The target is a DUF86 domain-containing protein from Euryarchaeota.

Target sequence: MDEKRIARYLDKFGHIEERVGDILNWIEEAKVDKKSRLAVYKAAQEAVEAACDLVAMFLRDSGVPPKDDYTNFQKWGEMVDKNISECLKVANGLRNRLVHRYNGLDDRIALNSIEEIIPCLQEFVKVMKSWLRKKM

Starting minibinder sequence: MRSIARLFSLLVSELEENGSVPDEDFREFVEVARTSPSPAVPPYVGLMYKKFLDTGHEKPAEVLLEILNQ

All structures and all shifts in binding described here are computational predictions, and none has been checked by experiment.

The first step makes the binder edits A5G and P42R, and the result scores above the starting design. A5, in the binder's first helix, rests against target E116 and P119. Glycine removes its methyl group and only grazes those residues, while binder I4 and Y44 gain packing against target E116. Perhaps the smaller residue lets its neighbours settle closer. At position 42, in the third helix, arginine brushes target N83 as lightly as proline does. The gain cannot be assigned to either edit alone. Both are kept, and this design becomes the template, the best so far and the basis for the next edits.

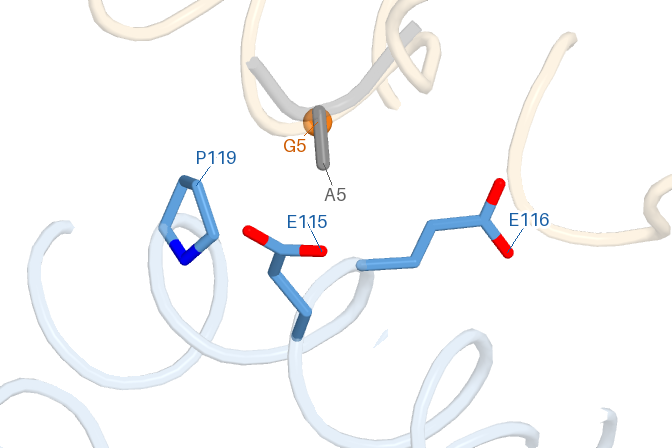
Binder edit A5G is shown beside target E115, E116 and P119, with the old side chain in gray, the new residue in orange and the target's residues in blue. The close-ups each come from a single predicted structure, whose polar contacts are dashed; the description keeps to bonds found in a majority of the models.

Next come E24A, A40L and E58F, which together give a predicted gain. Binder positions 24 and 58, in the second and fourth helices, have no lasting contact with the target before or after. In the third helix, A40 reaches only target E116, whereas leucine also lies against target C87 and V90. Covering these nonpolar side chains is a plausible source of the gain, though A40L is not tested alone. Nearby, binder S3 and the backbone of G5 form hydrogen bonds to target E116, while binder S38 loses its hydrogen bond to that residue and I4 its packing. Binder P43 also eases away from target C87. All three edits enter the template.

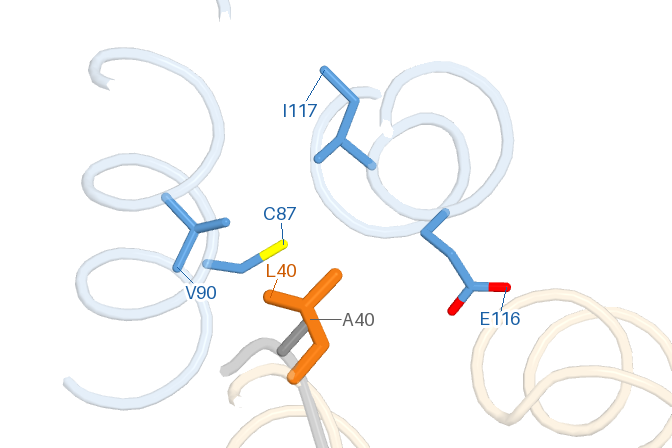
Binder edit A40L is shown with target C87, V90, E116 and I117.

With I4Q and R42Y, the design ranks far worse than the template. Binder I4 only skims target E116, and R42 does the same at target N83, yet the variant cannot be placed reliably on the target. Such faint contacts do not explain so large a drop. Neither edit is kept.

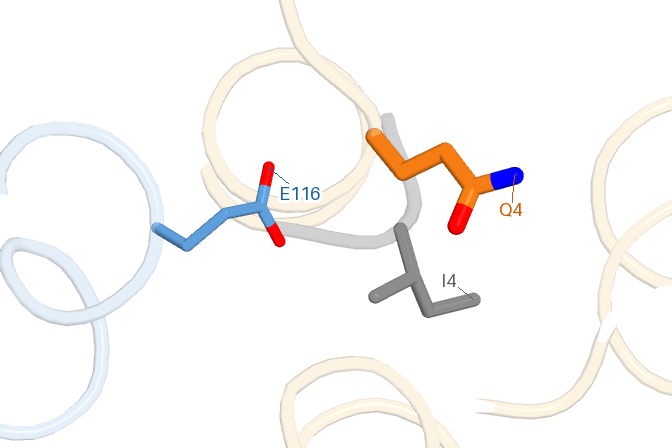
Binder edit I4Q appears near target E116, with the variant overlaid on the template's pose.

The following step combines V12T, M48K and K50Q, and the calculation favors it. In the binder's first helix, V12 lightly touches target K126, and threonine sits at the fringe of both E123 and K126, a charged setting that may suit its hydroxyl. In the third helix, position 48 makes no persistent contact as either residue, and Q50 gives up the lysine's glancing contact with target D81. Elsewhere, binder P43 and Y44 pick up packing against target C87, and binder L47 against target E123, while the salt bridge from binder K51 to E123 disappears. The benefit may come from a small reseating of the third helix, but no single edit can be credited. All three are carried forward.

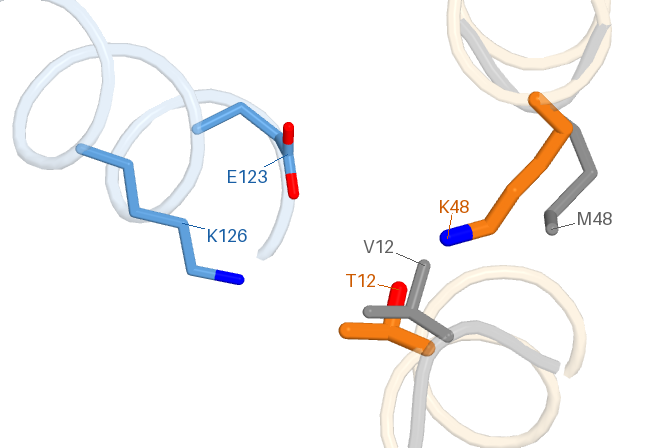
Binder edits V12T and M48K are drawn with target E123 and K126.

F8A, E16F and L47S together bring a large predicted loss. In the template, binder F8 lays its ring against target P119 and E123, binder E16 forms a salt bridge with target K126, and binder L47 nestles against target N83, I84 and E123. Afterwards, neither A8 nor F16 holds a contact, and S47 merely grazes N83. The hydrogen bonds from binder S3 and G5 to target E116 also go, and the one from S38 returns. Removing two bulky nonpolar side chains and a charge pair probably strips away much of the interface. The template stays as it is.

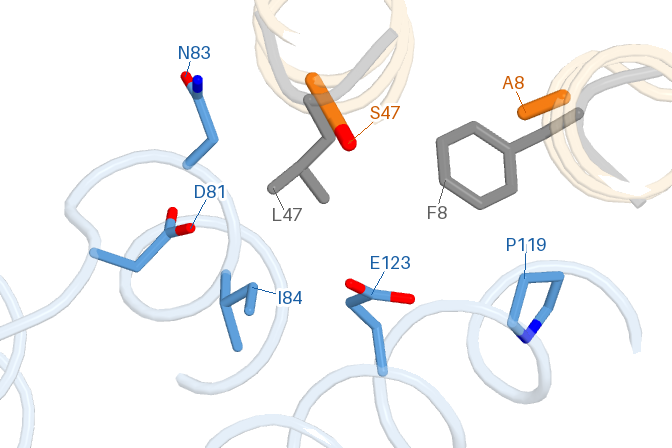
Binder edits L47S and F8A are shown with target D81, N83, I84, P119 and E123.

The variant carrying I4K, G5V and L40Y scores far below the template. It has no dependable bound structure, so only the old contacts offer clues. Binder I4 is marginal, but G5 brings its backbone close enough to hydrogen bond with target E116, and a branched valine could obstruct that approach. Tyrosine may likewise be too large for the space that binder L40 fills against target C87, V90 and E116. The edits are dropped.

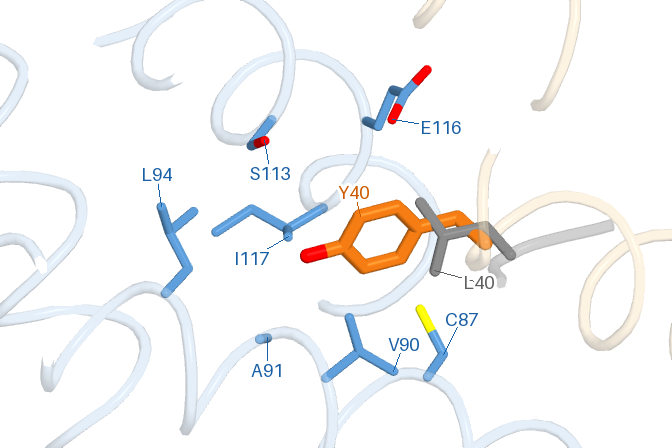
Binder edit L40Y is shown among target C87, V90, A91, L94, S113, E116 and I117.

Pairing E16Y with P43L produces a design that underperforms heavily in silico. Tyrosine at binder position 16 loses the salt bridge to target K126 and finds no steady replacement. Binder P43, in the third helix, fits against target N83, E86 and C87, whereas leucine meets N83, I84 and C120. Binder S3 and G5 also lose their hydrogen bonds to target E116, and the binder's loop residue P39 leaves target V90. These scattered losses suggest that the longer side chain finds its new contacts by displacing the binder, although the missing charge pair may matter too. The template is unchanged.

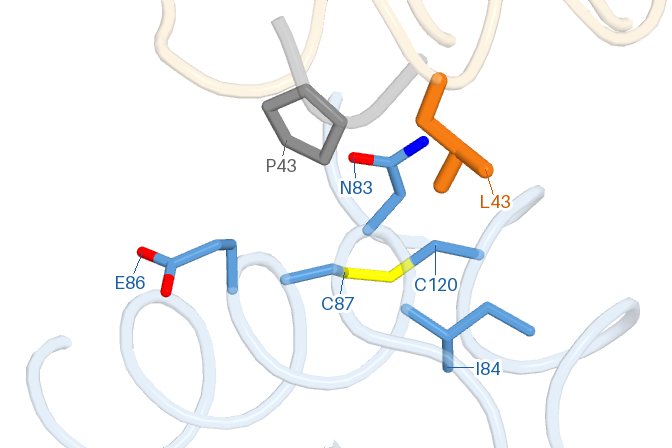
Binder edit P43L is drawn beside target N83, I84, E86, C87 and C120.

G5E and P43Y come next, and the calculation strongly disfavors them. No trustworthy placement emerges for this variant. Glutamate at binder position 5 would add both bulk and negative charge beside target E116, where glycine offers a backbone hydrogen bond. Tyrosine would put a large ring where the compact binder P43 meets target N83, E86 and C87. Either could hold the surfaces apart, and neither is retained.

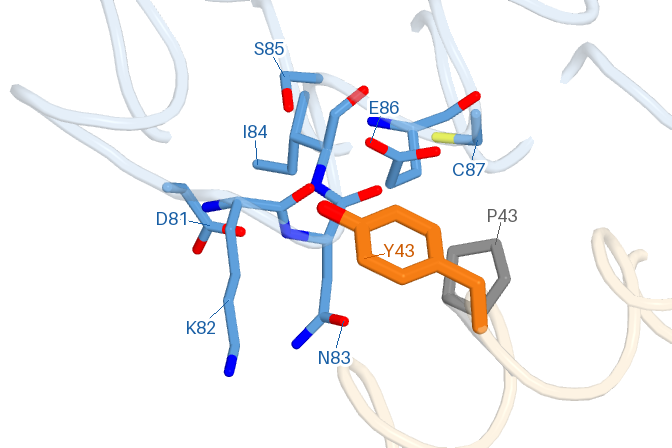
Binder edit P43Y is shown along target residues D81 through C87, with the variant superimposed on the template's pose.

The step with F8D, R42L and L47K ranks far worse, and it leaves the binder's position uncertain. Binder F8 and L47 both lean on target E123, with F8 also covering target P119 and L47 covering N83 and I84. Aspartate would trade a broad ring for a short side chain repelled by E123. Lysine could in principle pair with that glutamate, but is a poorer partner for the nonpolar I84. Burying these charges is probably costly, while the slight contact of binder R42 with target N83 says little about R42L. The template carries on without them.

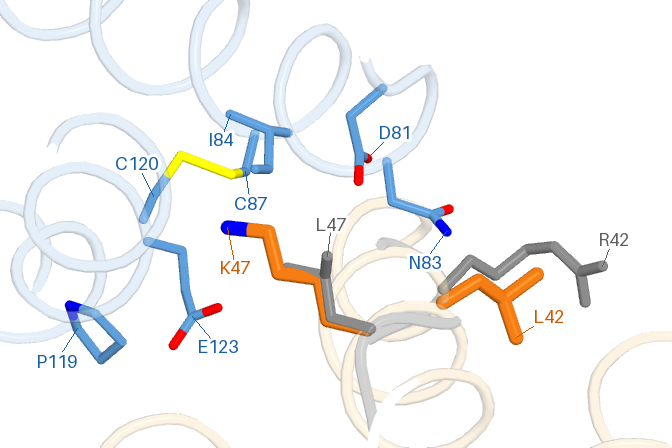
Binder edits L47K and R42L are laid onto the template's pose near target D81, N83, I84, C87, P119, C120 and E123.

For R6E with F8S, the outcome is a large predicted loss. Binder R6, in the first helix, forms a salt bridge with target E115 while sitting near the similarly charged target K31. Reversing its charge might ease the repulsion from K31, but would set one acid against another at E115. Serine, meanwhile, is too small to cover target P119 and E123 as binder F8 does. Both explanations are inferences, since the variant yields no reliable complex, and the edits are discarded.

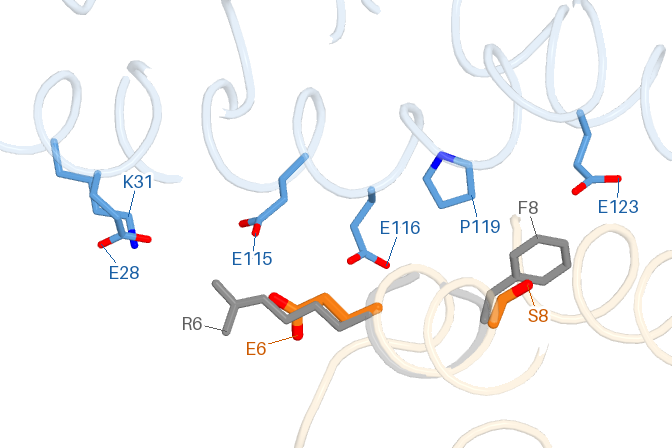
Binder edits R6E and F8S are overlaid on the template's pose with target E28, K31, E115, E116, P119 and E123.

Introducing S3N, P43V and G46Y gives a design that scores far below the template and has no well-defined binding arrangement. Asparagine can form hydrogen bonds, but its different reach may not reproduce the one from the binder's loop residue S3 to target E116. Valine changes the shape that binder P43 presents to target N83, E86 and C87. Binder G46 already brushes N83, so a tyrosine there may crowd the same stretch of helix. None of the three is adopted.

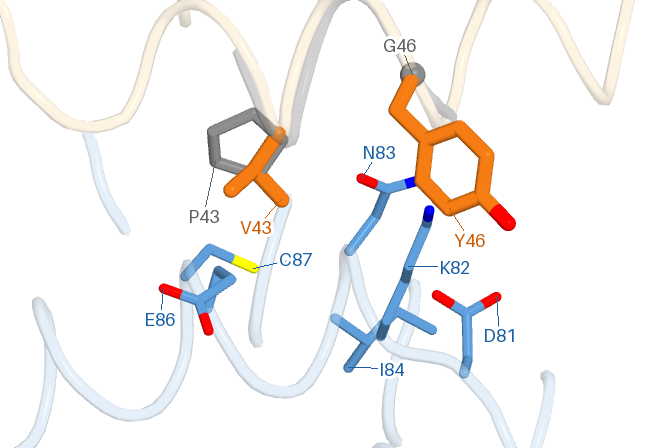
Binder edits P43V and G46Y are placed on the template's pose beside target D81, K82, N83, I84, E86 and C87.

The combination of G5K, L40V and Y44F is strongly disfavored by the calculation. Binder K5 lies along target E115, E116 and P119, but the hydrogen bonds from binder positions 3 and 5 to E116 are gone, as is the salt bridge from binder R6 to E115. A lysine beside acidic residues is thus no guarantee of a predicted gain. Binder V40 keeps target C87 and E116 but falls short of V90. Binder F44 preserves the tyrosine's packing against target C87, P119 and C120, yet without the hydroxyl it cannot hydrogen bond to the backbone of E116 and C120. New hydrogen bonds, from binder S38 to target E116 and from the backbone of binder G46 to target N83, apparently do not compensate. The template stands.

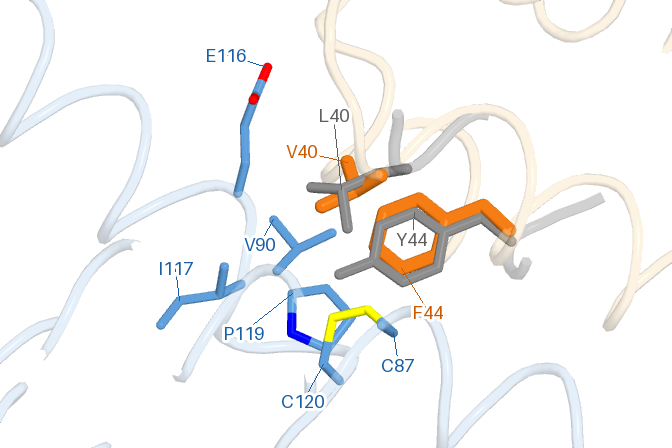
Binder edits Y44F and L40V are shown with target C87, V90, E116, I117, P119 and C120.

With A24E, Q50K and F58D, the design ranks about level with the template. None of these binder positions has a sustained target contact before or after, which fits their tolerance of charge. Because this step undoes E24A and K50Q and removes F58, it hints that the earlier gains owe more to the edits that accompanied those. The existing template is kept.

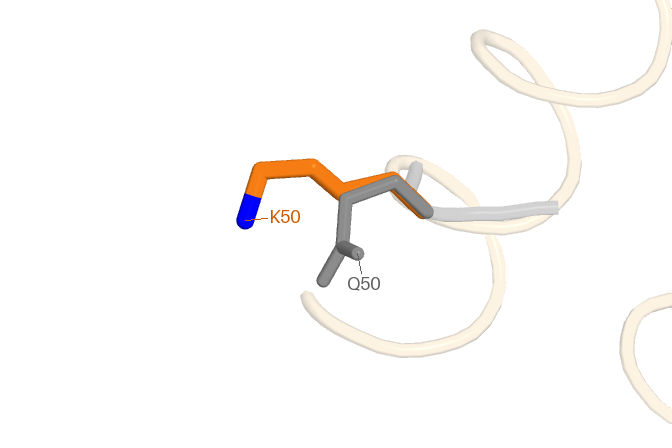
Binder edit Q50K is shown with no target residue close enough to be drawn.

I4K and P43N together underperform by a wide margin in silico. Binder I4 has only a passing contact with target E116, whereas P43 is seated against target N83, E86 and C87. Asparagine is modest in size, but lacks proline's nonpolar ring and its restraint on the backbone, so small size alone may not suffice here. The variant has no credible bound model, and a cost from I4K cannot be excluded. Both edits are left behind.

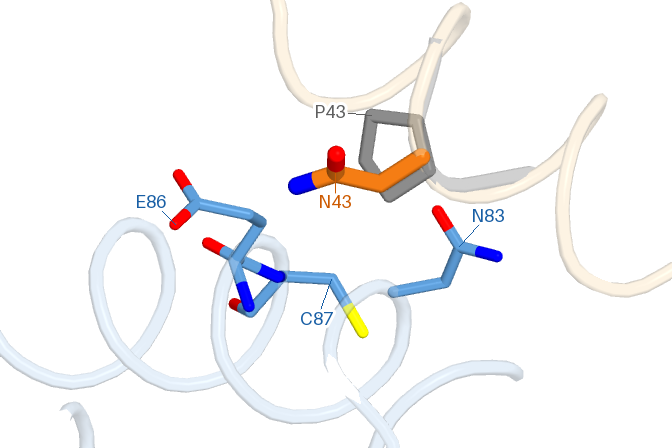
Binder edit P43N is superimposed on the template's pose next to target N83, E86 and C87.

Another step brings I4H, F8A and R42T, with a large predicted loss and no settled position on the target. Binder I4 and R42 lie at the margins, by target E116 and N83 respectively, so removing the F8 ring from target P119 and E123 is the most visible explanation. However, the earlier variant edited only at positions 4 and 42 also falls steeply, so F8A may not act alone. The template remains the same.

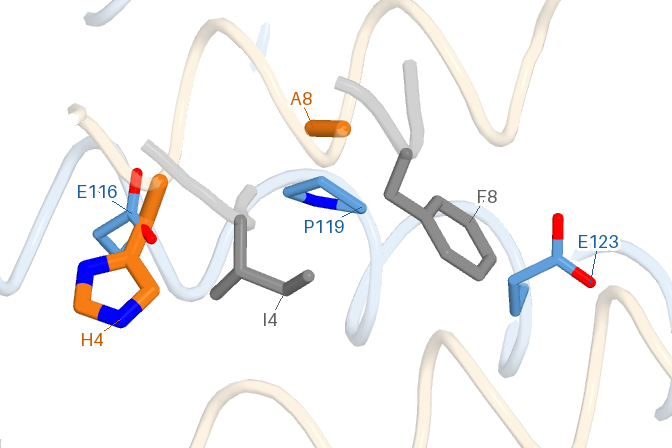
Binder edits F8A and I4H are overlaid on the template's pose with target E116, P119 and E123.

The design with R6L, F8H and L40G ranks far worse, and its binding mode is unresolved. Leucine cannot replace the salt bridge from binder R6 to target E115. Histidine keeps a ring at binder position 8, but a smaller and more polar one. Glycine at position 40 removes the side chain that covers target C87 and V90, and may also loosen the third helix. These edits are not taken up.

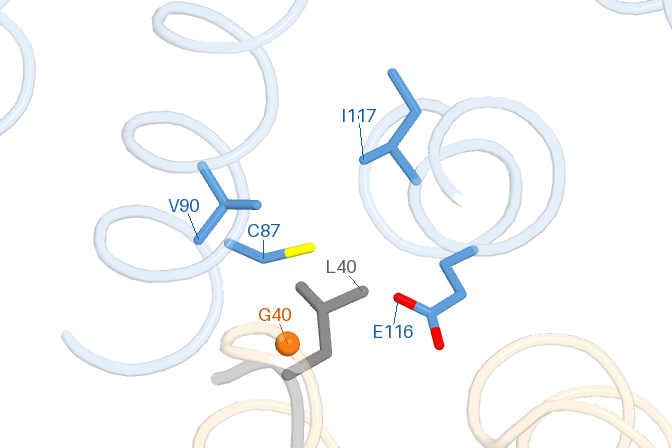
Binder edit L40G is drawn with target C87, V90, E116 and I117.

R6M, F8H and P43I yield a variant that scores far below the template. Methionine has much of arginine's length but no charge to offer target E115, histidine may cover target P119 less well than phenylalanine, and branched isoleucine may fit poorly in proline's place against target N83, E86 and C87. With no reliable complex and three simultaneous edits, these possibilities cannot be separated. The template is retained.

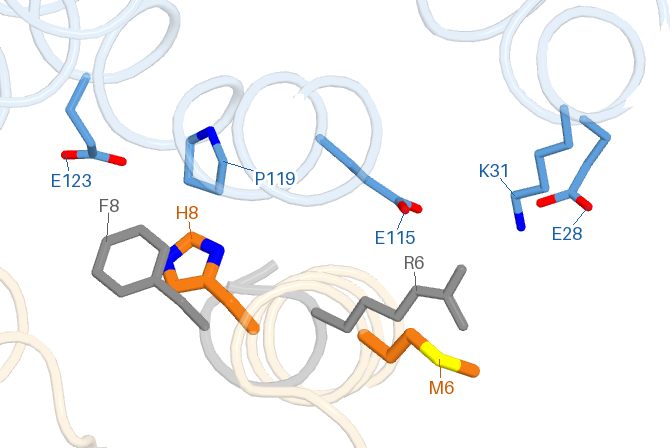
Binder edits F8H and R6M are laid onto the template's pose near target E28, K31, E115, P119 and E123.

The best design overall is the template established in the fourth step, carrying A5G, V12T, E24A, A40L, P42R, M48K, K50Q and E58F. It ranks far better than the starting design, and its interface is predicted with confidence.

Final minibinder sequence: MRSIGRLFSLLTSELEENGSVPDADFREFVEVARTSPSPLVRPYVGLKYQKFLDTGHFKPAEVLLEILNQ

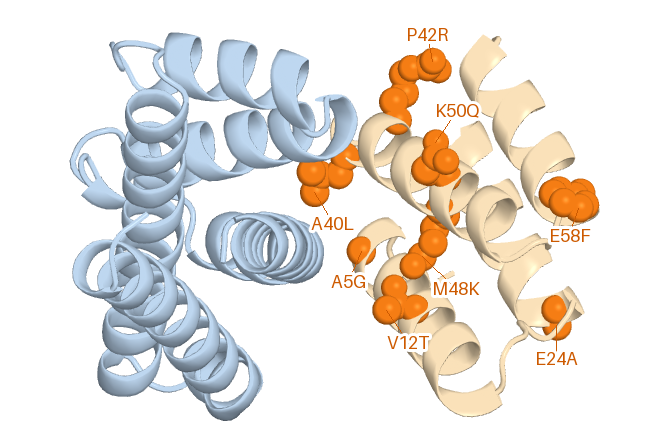
The whole final complex is shown with the target in pale blue, the binder in pale orange and the side chains that differ from the start as orange spheres.

Against this target, the predictions favor a close-fitting, largely nonpolar core supplied by the binder's first and third helices, though every preference is inferred from grouped edits. On the first helix, they favor phenylalanine at position 8 over target P119 and E123. On the third, they favor leucine at 40 to reach target C87 and V90, proline at 43 against N83, E86 and C87, and leucine at 47 against N83, I84 and E123. Tyrosine at 44 adds both ring packing and hydrogen bonds to the target backbone, and the binder's loop residue P39 helps cover target V90.

Around that core, the favored binder has serine at 3 and glycine at 5 to hydrogen bond with target E116, arginine at 6 to pair with target E115, and glutamate at 16 to pair with target K126. Binder positions 24, 50 and 58 appear tolerant, whereas I4 and R42 deserve caution despite their light contacts. The predictions argue against bulk at binder position 5, replacing the proline at 43, small or polar residues at 8 and 47, a side chain much larger or smaller than leucine at 40, and giving up the Y44 hydroxyl or the charges at 6 and 16.